# Interface edits in a minibinder for the nucleoside diphosphate kinase regulator

The target is the bacterial nucleoside diphosphate kinase regulator.

Target sequence: MTNRTIHITAPDMERLRTLIADLGGGPRGGGGGGSGDDRDRPYLAVLTTELARAVVVGQDEIPPDVVTMNSRVRLRDGRRTWIMTLVFPENADPEEGCISVLAPLGAAILGCRVGQSVRFRVPGGEERSCDILNILYQPEAAGDLHL

Starting binder sequence: SNDDDDEDLFFLLMLLIMNLGEMVRLSESDIDDLYFKAKRAVRNGREDDFLRELERRARRADPKKRRVYEKAYRFIEREFEEYRRRR

Predicted structure:
């Protein structure tokens, strides 16, 4: 088990905090009826915890090898590679490989760097790991700062 | 190899169903059940049973979730057709 530090752009952090608050899992939402929902959305709690200890950086300061929101990423699990785009839930689309940041794999790769391995829960309660091979598109590196 | 093709399909289904489950707010146990139904259907050559399950879920869902189930249905149907052609 390793203690990892994730890096998140300031705009992404603000949107993610708003998302979590709207779903009842943020700091203000924690006082509401959120305890019953933990069983139904365990990755919301995981994401909240990861964001609380994330390093926030400016959009012009985020390294190009960090997975940011809307990044298109190549991953590897053993012999198998695939491409996904990490998106906010309203843009999720399994057919287009657009995976919600609230899904286990999305929550696991946010803010991580090329070369890191991440772990995520799969059906049956096991964890799998995959490697971040490279980022095919990072909005910040491409100058697409208003996605 | 046939074993590699099965595992590739199961891996794809796993990722799709995990994403689908998040989008329509299934519990972890519901996601597990749905994935294992898909695997069982493929192993038994009863892929159409799983497609009917998605269709049933779409019919019971509100309009936003219904659209999500319908997209998943079309994608998985194509993947099942491709898988069967390779076998």
């Amino acid at each position: 088990m390793t203690n990892r530090t994730i890096h998140i752009t300031a705009p992404d952090m603000e949107r993610l905090r708003t998302l979590i608050a709207d779903l009842g899992g943020g700091p203000r939402g924690g006082g509401g009826g959120g305890s019953g929902d933990d069983r139904d959305r365990p990755y919301l709690a995981v994401l909240t915890t990861e964001l609380a200890r994330a390093v926030v950086v400016g959009q012009d300061e985020i390294p190009p090898d960090v997975v940011t929101m809307n990044s298109r990423v190549r991953l590897r699990d053993g012999r198998r590679t695939w491409i996904m785009t990490l998106v906010f839930p309203e843009n999720a689309d399994p057919e287009e490989g657009c995976i919600s940041v609230l899904a286990p794999l999305g929550a696991a790769i946010l803010g991580c760097r090329v070369g890191q391995s991440v772990r995520f829960r799969v059906p049956g309660g096991e964890e799998r790991s995959c490697d971040i091979l490279n980022i095919l598109y990072q909005p910040e590196a491409a100058g697409d700062l208003h996605l | 190899s046939n074993d590699d093709d099965d595992e590739d399909l199961f891996f794809l289904l796993m990722l799709l169903i995990m994403n689908l489950g998040e989008m329509v707010r299934l519990s972890e146990s519901d996601i597990d059940d749905l994935y294992f139904k898909a695997k069982r259907a493929v192993r038994n050559g009863r892929e159409d049973d799983f497609l009917r399950e998605l269709e049933r879920r779409a019919r019971r869902a509100d309009p936003k979730k219904r659209r999500v189930y319908e997209k998943a249905y079309r994608f998985i149907e194509r993947e099942f057709e491709e898988y069967r052609r390779r076998r």

All structures are computed, and each change in binding reflects how a prediction model rates that variant's interface, not a measurement.

## Helix 1 and the surrounding salt bridges

The first mutant is p.Asp8Gln + p.Met23Phe, both in binder helix 1. Asp8 forms salt bridges with target Arg79 and Arg80, while Met23 rests on target Ala92 and Pro94. It scores far below the starting sequence, which remains the working design. Gln8 lies against target Arg80 and Trp82, and Phe23 exchanges Pro94 for target Pro89. The lost charge pairing is a plausible cost.

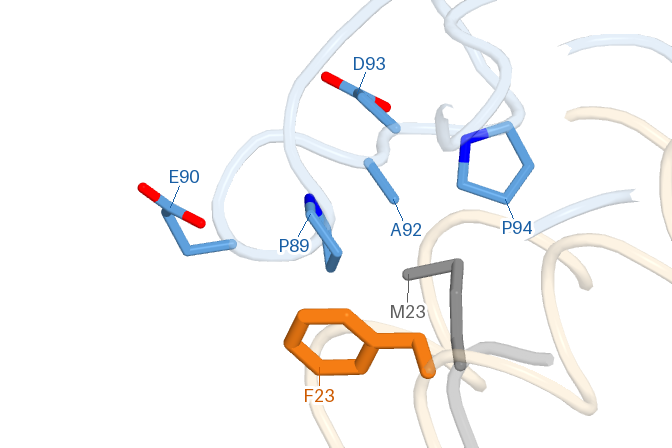
The p.Met23Phe edit near target Pro89, Ala92 and Pro94, with the old side chain gray, the new one orange and target residues blue. Each close-up shows one of several predicted models, with close polar atoms joined by dashes; some don't hold up in repeat predictions, and the text doesn't count them.

In p.Phe11Trp + p.Leu16Val + p.Glu22Tyr, all three edits fall in helix 1. Phe11 sits among target Asp77, Arg80, Trp82 and Arg128, Leu16 touches target Pro94, and Glu22 pairs with target Arg41 beside Leu102 and Ala103. The mutant scores well below the working design. Val16 keeps its contact, but Trp11 meets only target Trp82 and Phe120. Tyr22 adds target Tyr43 and Pro104, apparently a poor exchange for a salt bridge.

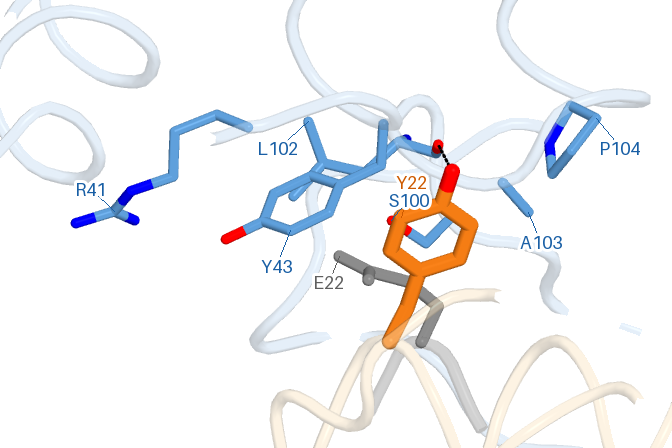
The p.Glu22Tyr edit with target Arg41, Tyr43, Leu102 and Pro104.

The mutant p.Asp32Lys + p.Arg78Leu alters helices 2 and 4. Asp32 pairs with target Arg121, touches Pro123 and hydrogen-bonds to the Gly124 backbone; Arg78 pairs with target Glu95. The score drops far below that of the working design. The model cannot place the binder reliably, perhaps because two salt bridges are removed and lysine would bring a positive charge toward Arg121.

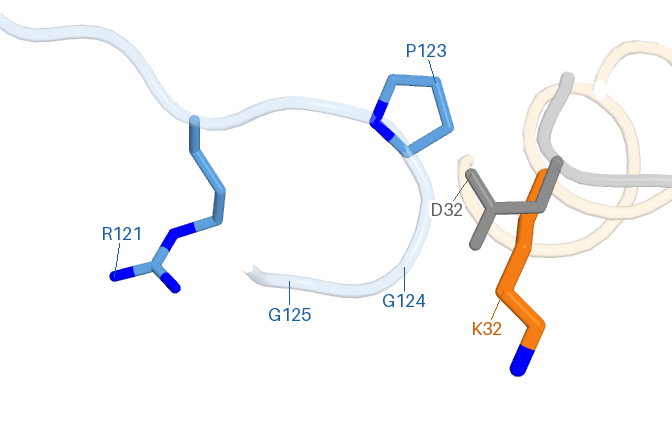
The p.Asp32Lys edit beside target Arg121, Pro123 and Gly124.

Next, p.Asp8Tyr + p.Phe11Val + p.Tyr35Trp changes the aspartate at target Arg79 and Arg80, the ring beside target Trp82, and a helix 2 tyrosine on target Pro123. This combination also scores far below the working design. Trp35 retains Pro123, but Tyr8 merely leans on Arg80 and Val11 reaches only Trp82. Valine is probably too small to fill the space that phenylalanine occupies.

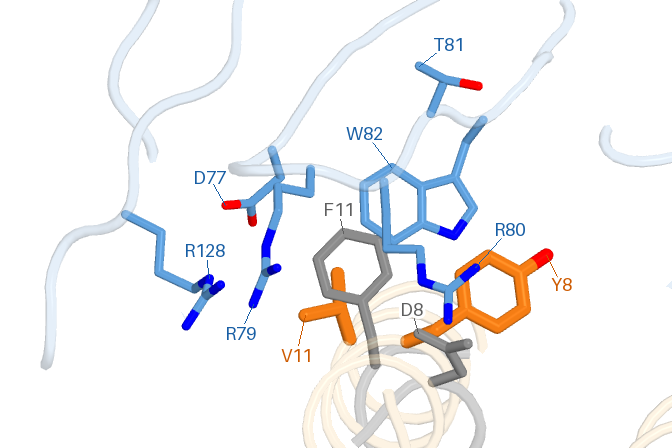
The p.Phe11Val and p.Asp8Tyr edits near target Arg79, Arg80, Trp82 and Arg128.

## The middle and end of helix 1

With p.Glu22Met + p.Asp32Asn, the binder gives up the acids that pair with target Arg41 and Arg121. The result is a score far below the working design's. The binder shifts: Met22 settles against target Tyr43, Leu44 and Leu102, and Asn32 hydrogen-bonds to Tyr43. Binder Leu15 leaves target Trp82, suggesting that the two acids help hold the helices in register.

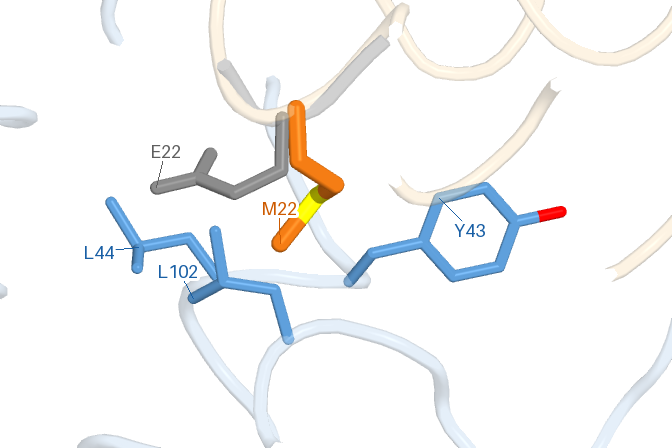
The p.Glu22Met edit near target Tyr43, Leu44 and Leu102, with the old binder overlaid on the new pose.

The mutant p.Glu7Asp + p.Glu22Phe shortens a helix 1 acid that grazes target Arg80 and replaces the partner of target Arg41. It scores much below the working design. Asp7 stays peripheral, while Phe22 contacts target Tyr43, Ser100 and Leu102. Since the edit at position 7 is conservative, the missing salt bridge at 22 is the likelier cause.

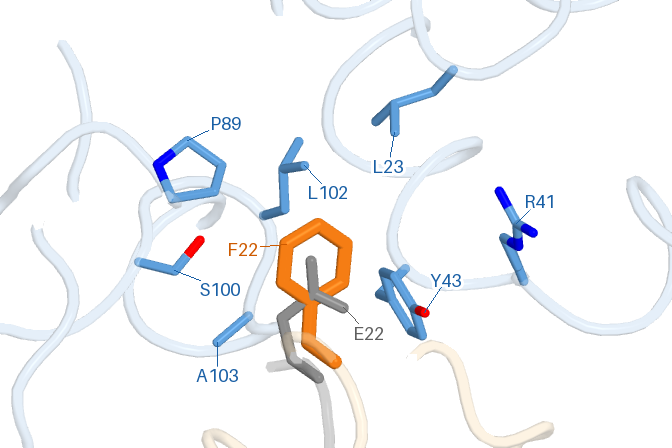
The p.Glu22Phe edit with target Arg41, Tyr43, Ser100 and Leu102.

In p.Asn19Ile + p.Ser27His + p.Asp32Trp, the helix 1 asparagine being replaced touches target Ile99 and hydrogen-bonds to the backbone of Cys98 and Ser100. Loop residue Ser27 brushes target Asp40, and Asp32 pairs with target Arg121. The mutant falls far below the working design and has no dependable docked position. Exchanging the acid at 32 for a bulky ring may be responsible, but the edits cannot be separated.

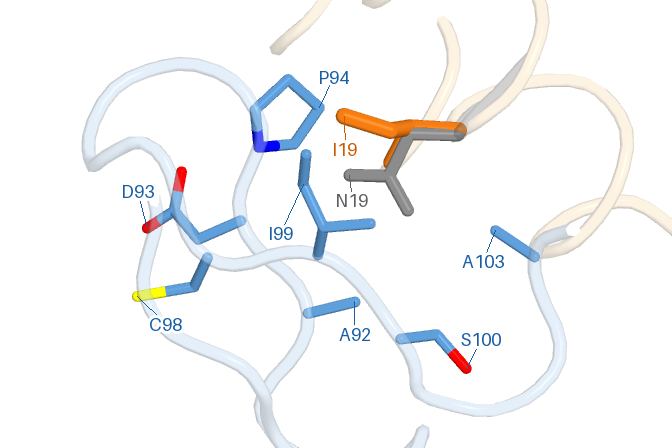
The p.Asn19Ile edit near target Pro94, Cys98, Ile99 and Ser100.

The edits p.Leu15Met + p.Met18Ser + p.Arg25Gly affect helix 1 and the following loop. Leu15 touches target Trp82, Met18 fills a patch formed by target Pro104, Phe120, Val122 and Pro123, and Arg25 lies against the like-charged target Arg41. Together they score well below the working design. Met15 keeps Trp82 and Gly25 hardly reaches Arg41. Ser18 retains only Pro104, so lost hydrophobic burial probably outweighs any relief of repulsion.

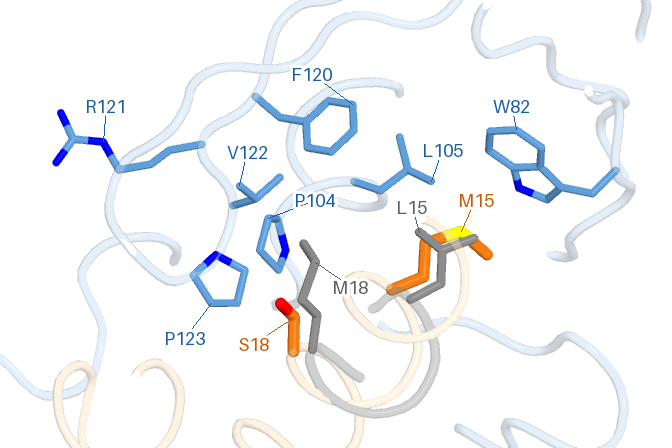
The p.Met18Ser and p.Leu15Met edits with target Trp82, Pro104, Phe120 and Val122.

The mutant p.Glu7Arg + p.Glu22Gln reverses the peripheral charge near target Arg80 and neutralizes the one at target Arg41. Its score is far below the working design's. Arg7 finds no stable partner, and the binder shifts as Gln22 contacts target Tyr43 and hydrogen-bonds to the Leu102 backbone. Glutamine nearly matches glutamate in shape, which points to charge as the useful property at 22.

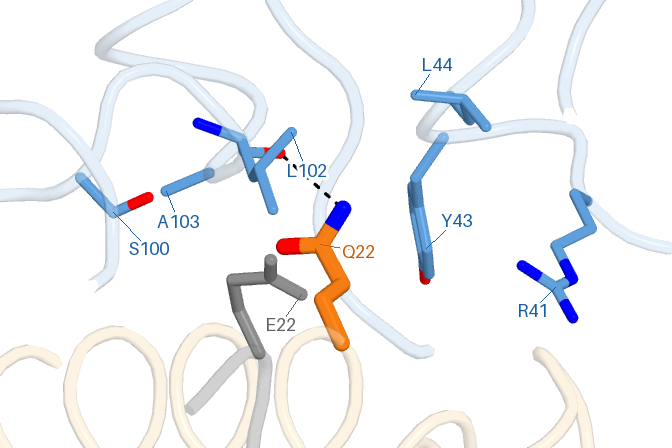
The p.Glu22Gln edit near target Arg41, Tyr43 and Leu102.

## The target's Trp82 face and Pro94 loop

Two tryptophans enter helix 1 in p.Asp4Trp + p.Phe11Trp. Asp4 holds target Arg79 through a salt bridge and a backbone hydrogen bond, and Phe11 lies between target Arg80 and Arg128. The pair scores far below the working design. Trp4 makes no lasting contact, while Trp11 keeps target Asp77, Trp82 and Arg128 but loses Arg80. The larger rings seem unable to replace the hold on Arg79 and Arg80.

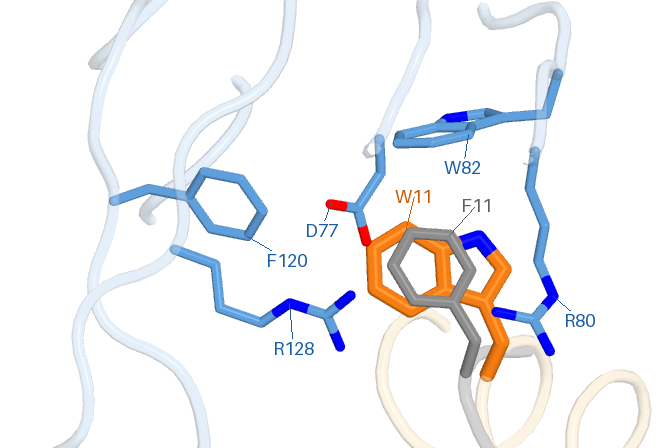
The p.Phe11Trp edit among target Asp77, Arg80, Trp82 and Arg128.

The mutant p.Glu7Phe + p.Phe36Gly + p.Arg78Gln spans three helices. Glu7 skims target Arg80, Phe36 in helix 2 covers target Pro123 and Gly124, and Arg78 pairs with target Glu95. It lands far below the working design. Phe7 only brushes target Arg80 and Trp82, and neither Gly36 nor Gln78 keeps a contact. Besides those losses, glycine may destabilize helix 2.

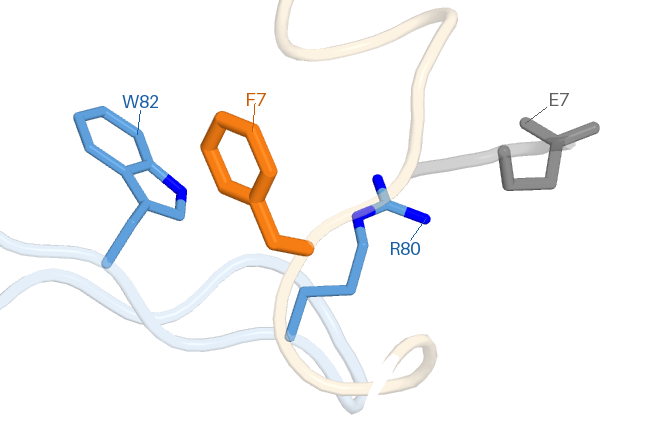
The p.Glu7Phe edit near target Arg80 and Trp82, with the old binder overlaid on the new pose.

In p.Leu15Met + p.Met18Tyr, the edits concern the leucine on target Trp82 and the methionine in the target's Phe120 and Val122 patch. The mutant scores below the working design, though less severely than the preceding ones. Met15 moves to target Ile99. Tyr18 touches target Tyr43, Pro104 and Pro123 and hydrogen-bonds to the Arg121 backbone, but misses Phe120 and Val122. A rigid ring may fit this patch less well than flexible methionine.

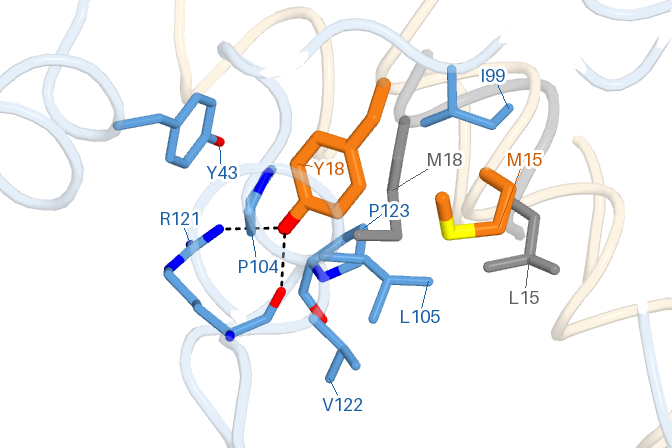
The p.Met18Tyr and p.Leu15Met edits with target Tyr43, Ile99, Pro104 and Arg121.

For p.Met23Arg + p.Glu28Asp + p.Lys71Glu, the original contacts are Met23 with target Ala92 and Pro94, helix 2 Glu28 with target Pro42 and Arg121, and helix 4 Lys71 with target Asp93. The score is far below the working design's, and the placement of the binder is uncertain. Possible reasons include a charge on a nonpolar patch, a shorter reach toward Arg121, and repulsion from Asp93.

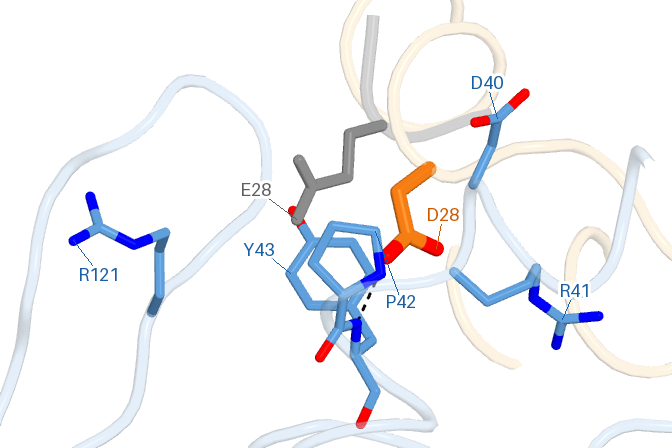
The p.Glu28Asp edit near target Pro42, Tyr43 and Arg121.

The mutant p.Leu16Thr + p.Asn19Ile + p.Phe75Arg changes the leucine on target Pro94, the asparagine bonded to the backbone of target Cys98 and Ser100, and a helix 4 ring on target Glu95. It scores above the working design and replaces it. Thr16 keeps Pro94, Ile19 nestles against target Pro94, Gly97 and Ile99, and Arg75 hydrogen-bonds to the Glu95 backbone. Binder Val68 and Lys71 also gain contacts here. Nonpolar packing and added positive charge plausibly suit this acidic loop, and the earlier loss with Ile19 probably arose from its companion edits.

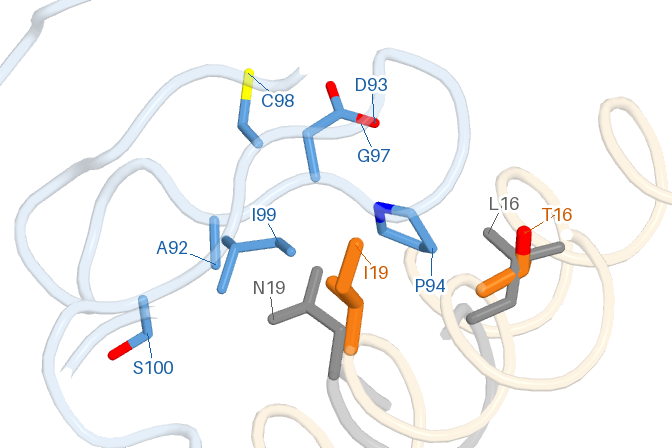
The p.Asn19Ile and p.Leu16Thr edits near target Pro94, Gly97 and Ile99.

On this new background, p.Asp8Glu + p.Ile19His lengthens the acid paired with target Arg80 and replaces the isoleucine on target Pro94, Gly97 and Ile99. The mutant scores far below the working design. Glu8 scarcely reaches Arg80. His19 hydrogen-bonds to the backbone of target Ser100, but binder Thr16, Val68 and Ala72 all leave Pro94. Both sites appear sensitive to side-chain geometry.

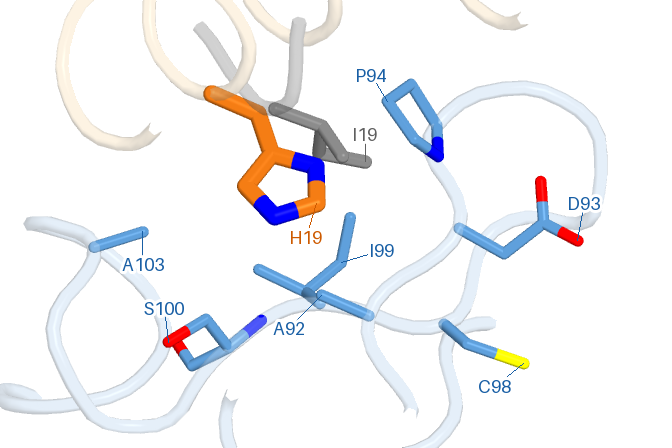
The p.Ile19His edit with target Pro94, Ile99 and Ser100.

## The target's Pro123 and Arg41 flanks

In p.Met14Ser + p.Ile31Thr, helix 1 loses a methionine touching target Val122, Pro123 and Arg128, and helix 2 loses an isoleucine that grazes Pro123. Scoring above the working design, this mutant is carried forward. Ser14 makes little contact, but Thr31 and binder Ile17 now rest on Pro123, and binder Met18 adds target Ala103 and Leu105. The smaller side chains may let their neighbors seat more closely, although neither edit is tested alone.

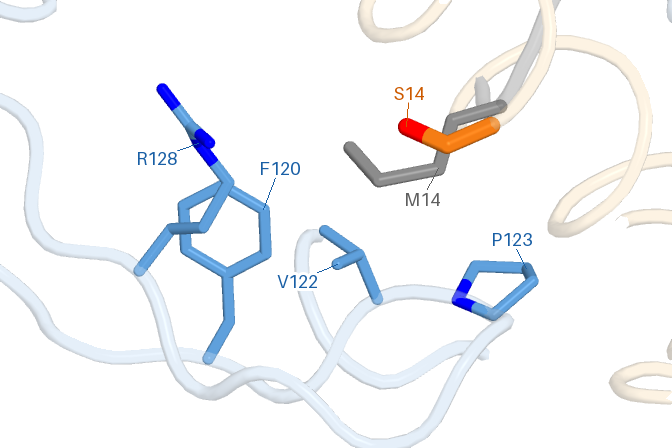
The p.Met14Ser edit near target Val122, Pro123 and Arg128.

The mutant p.Asp4Glu + p.Glu22Ser + p.Val68Leu alters the partners of target Arg79 and Arg41, along with a helix 4 valine on target Pro94. It scores below the working design. Glu4 and Leu68 make only glancing contacts, and Ser22 touches just target Ala103. The loss of two salt bridges is the likely explanation.

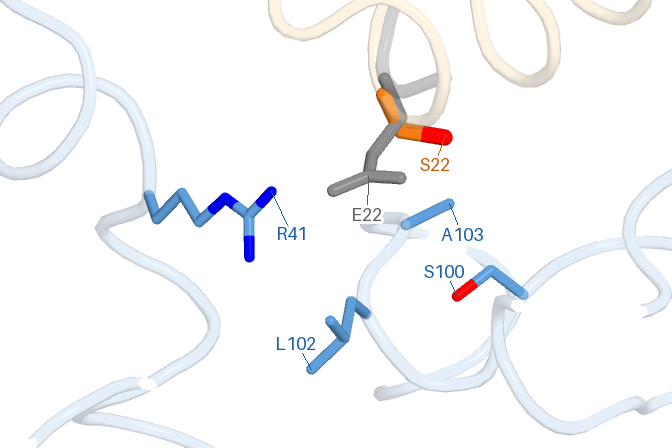
The p.Glu22Ser edit with target Arg41, Leu102 and Ala103.

With p.Ile19Phe + p.Glu28Thr + p.Arg74Lys, three sites change. Ile19 sits against target Pro94, Gly97 and Ile99, Glu28 touches target Pro42 and Arg121 and hydrogen-bonds to Tyr43, and Arg74 in helix 4 pairs with target Glu95. The score falls far below the working design's. Phe19 keeps only Ile99, Thr28 bonds to target Asp40 instead, and Lys74 touches Glu95 without a salt bridge. Binder Met18 also loses target Ala103 and Leu105, perhaps because the neighboring ring is too large.

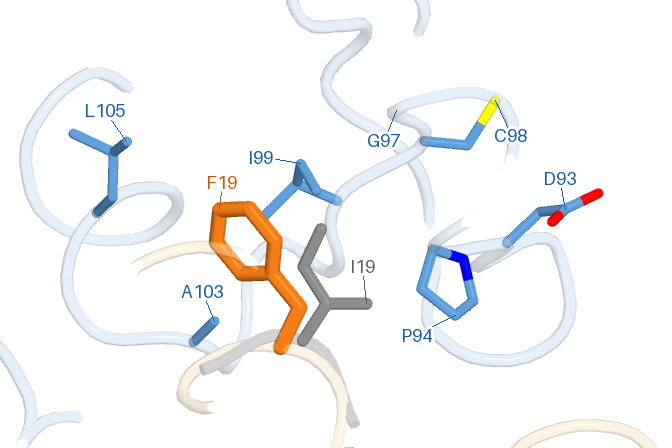
The p.Ile19Phe edit near target Pro94, Gly97 and Ile99.

The mutant p.Ile17Thr + p.Tyr35Ile + p.Phe36Tyr edits helix 1 Ile17 on target Pro123, and the two helix 2 rings that together cover target Pro123 and Gly124. It scores about level with the working design, which is retained. Ile35 keeps Pro123, while Thr17 and Tyr36 have no steady partners. A new hydrogen bond from binder Ser14 to the Pro123 backbone may offset these losses.

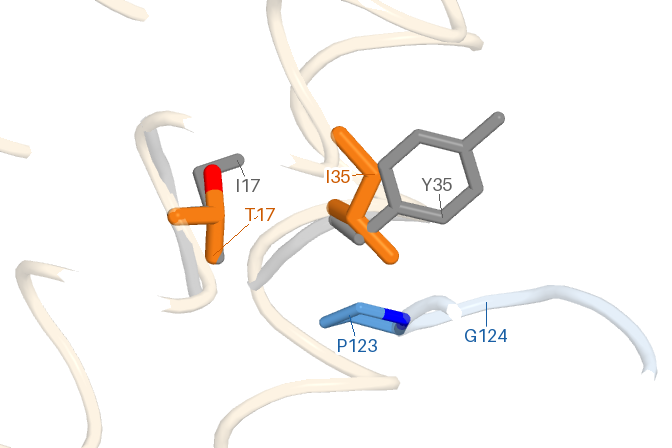
The p.Tyr35Ile and p.Ile17Thr edits beside target Pro123 and Gly124.

## The interface as a whole

The best design carries p.Met14Ser + p.Leu16Thr + p.Asn19Ile + p.Ile31Thr + p.Phe75Arg. It scores far above the starting binder, and its interface is predicted with confidence.

Final binder sequence: SNDDDDEDLFFLLSLTIMILGEMVRLSESDTDDLYFKAKRAVRNGREDDFLRELERRARRADPKKRRVYEKAYRRIEREFEEYRRRR

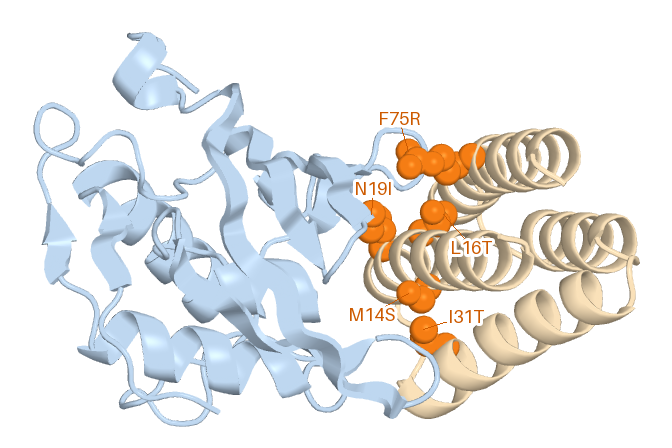
The final complex, with the target pale blue, the binder pale orange and the side chains that differ from the start as orange spheres.

Because every mutant combines edits, preferences at single positions are inferred. The predictions favor a closely fitted hydrophobic face on binder helix 1: Phe11 and Leu15 at target Trp82, flexible Met18 in the target's Pro104, Phe120 and Val122 patch, and Ile19 and Met23 around target Pro94. Small polar residues at binder positions 14, 16 and 31 are compatible with this face, and the contacts from 17, 35 and 36 tolerate some change.

Around it, the predictions favor complementary charges. Binder Asp4 and Asp8 meet target Arg79 and Arg80, Glu22 meets target Arg41, and Glu28 and Asp32 lie at target Arg121. Binder Lys71, Arg74, Arg75 and Arg78 face the target's acidic Asp93 and Glu95 loop. They disfavor neutralizing or reversing these charges, changing the length of those acids, resizing Phe11, shrinking Met18, and placing rings at binder positions 18, 19 or 22.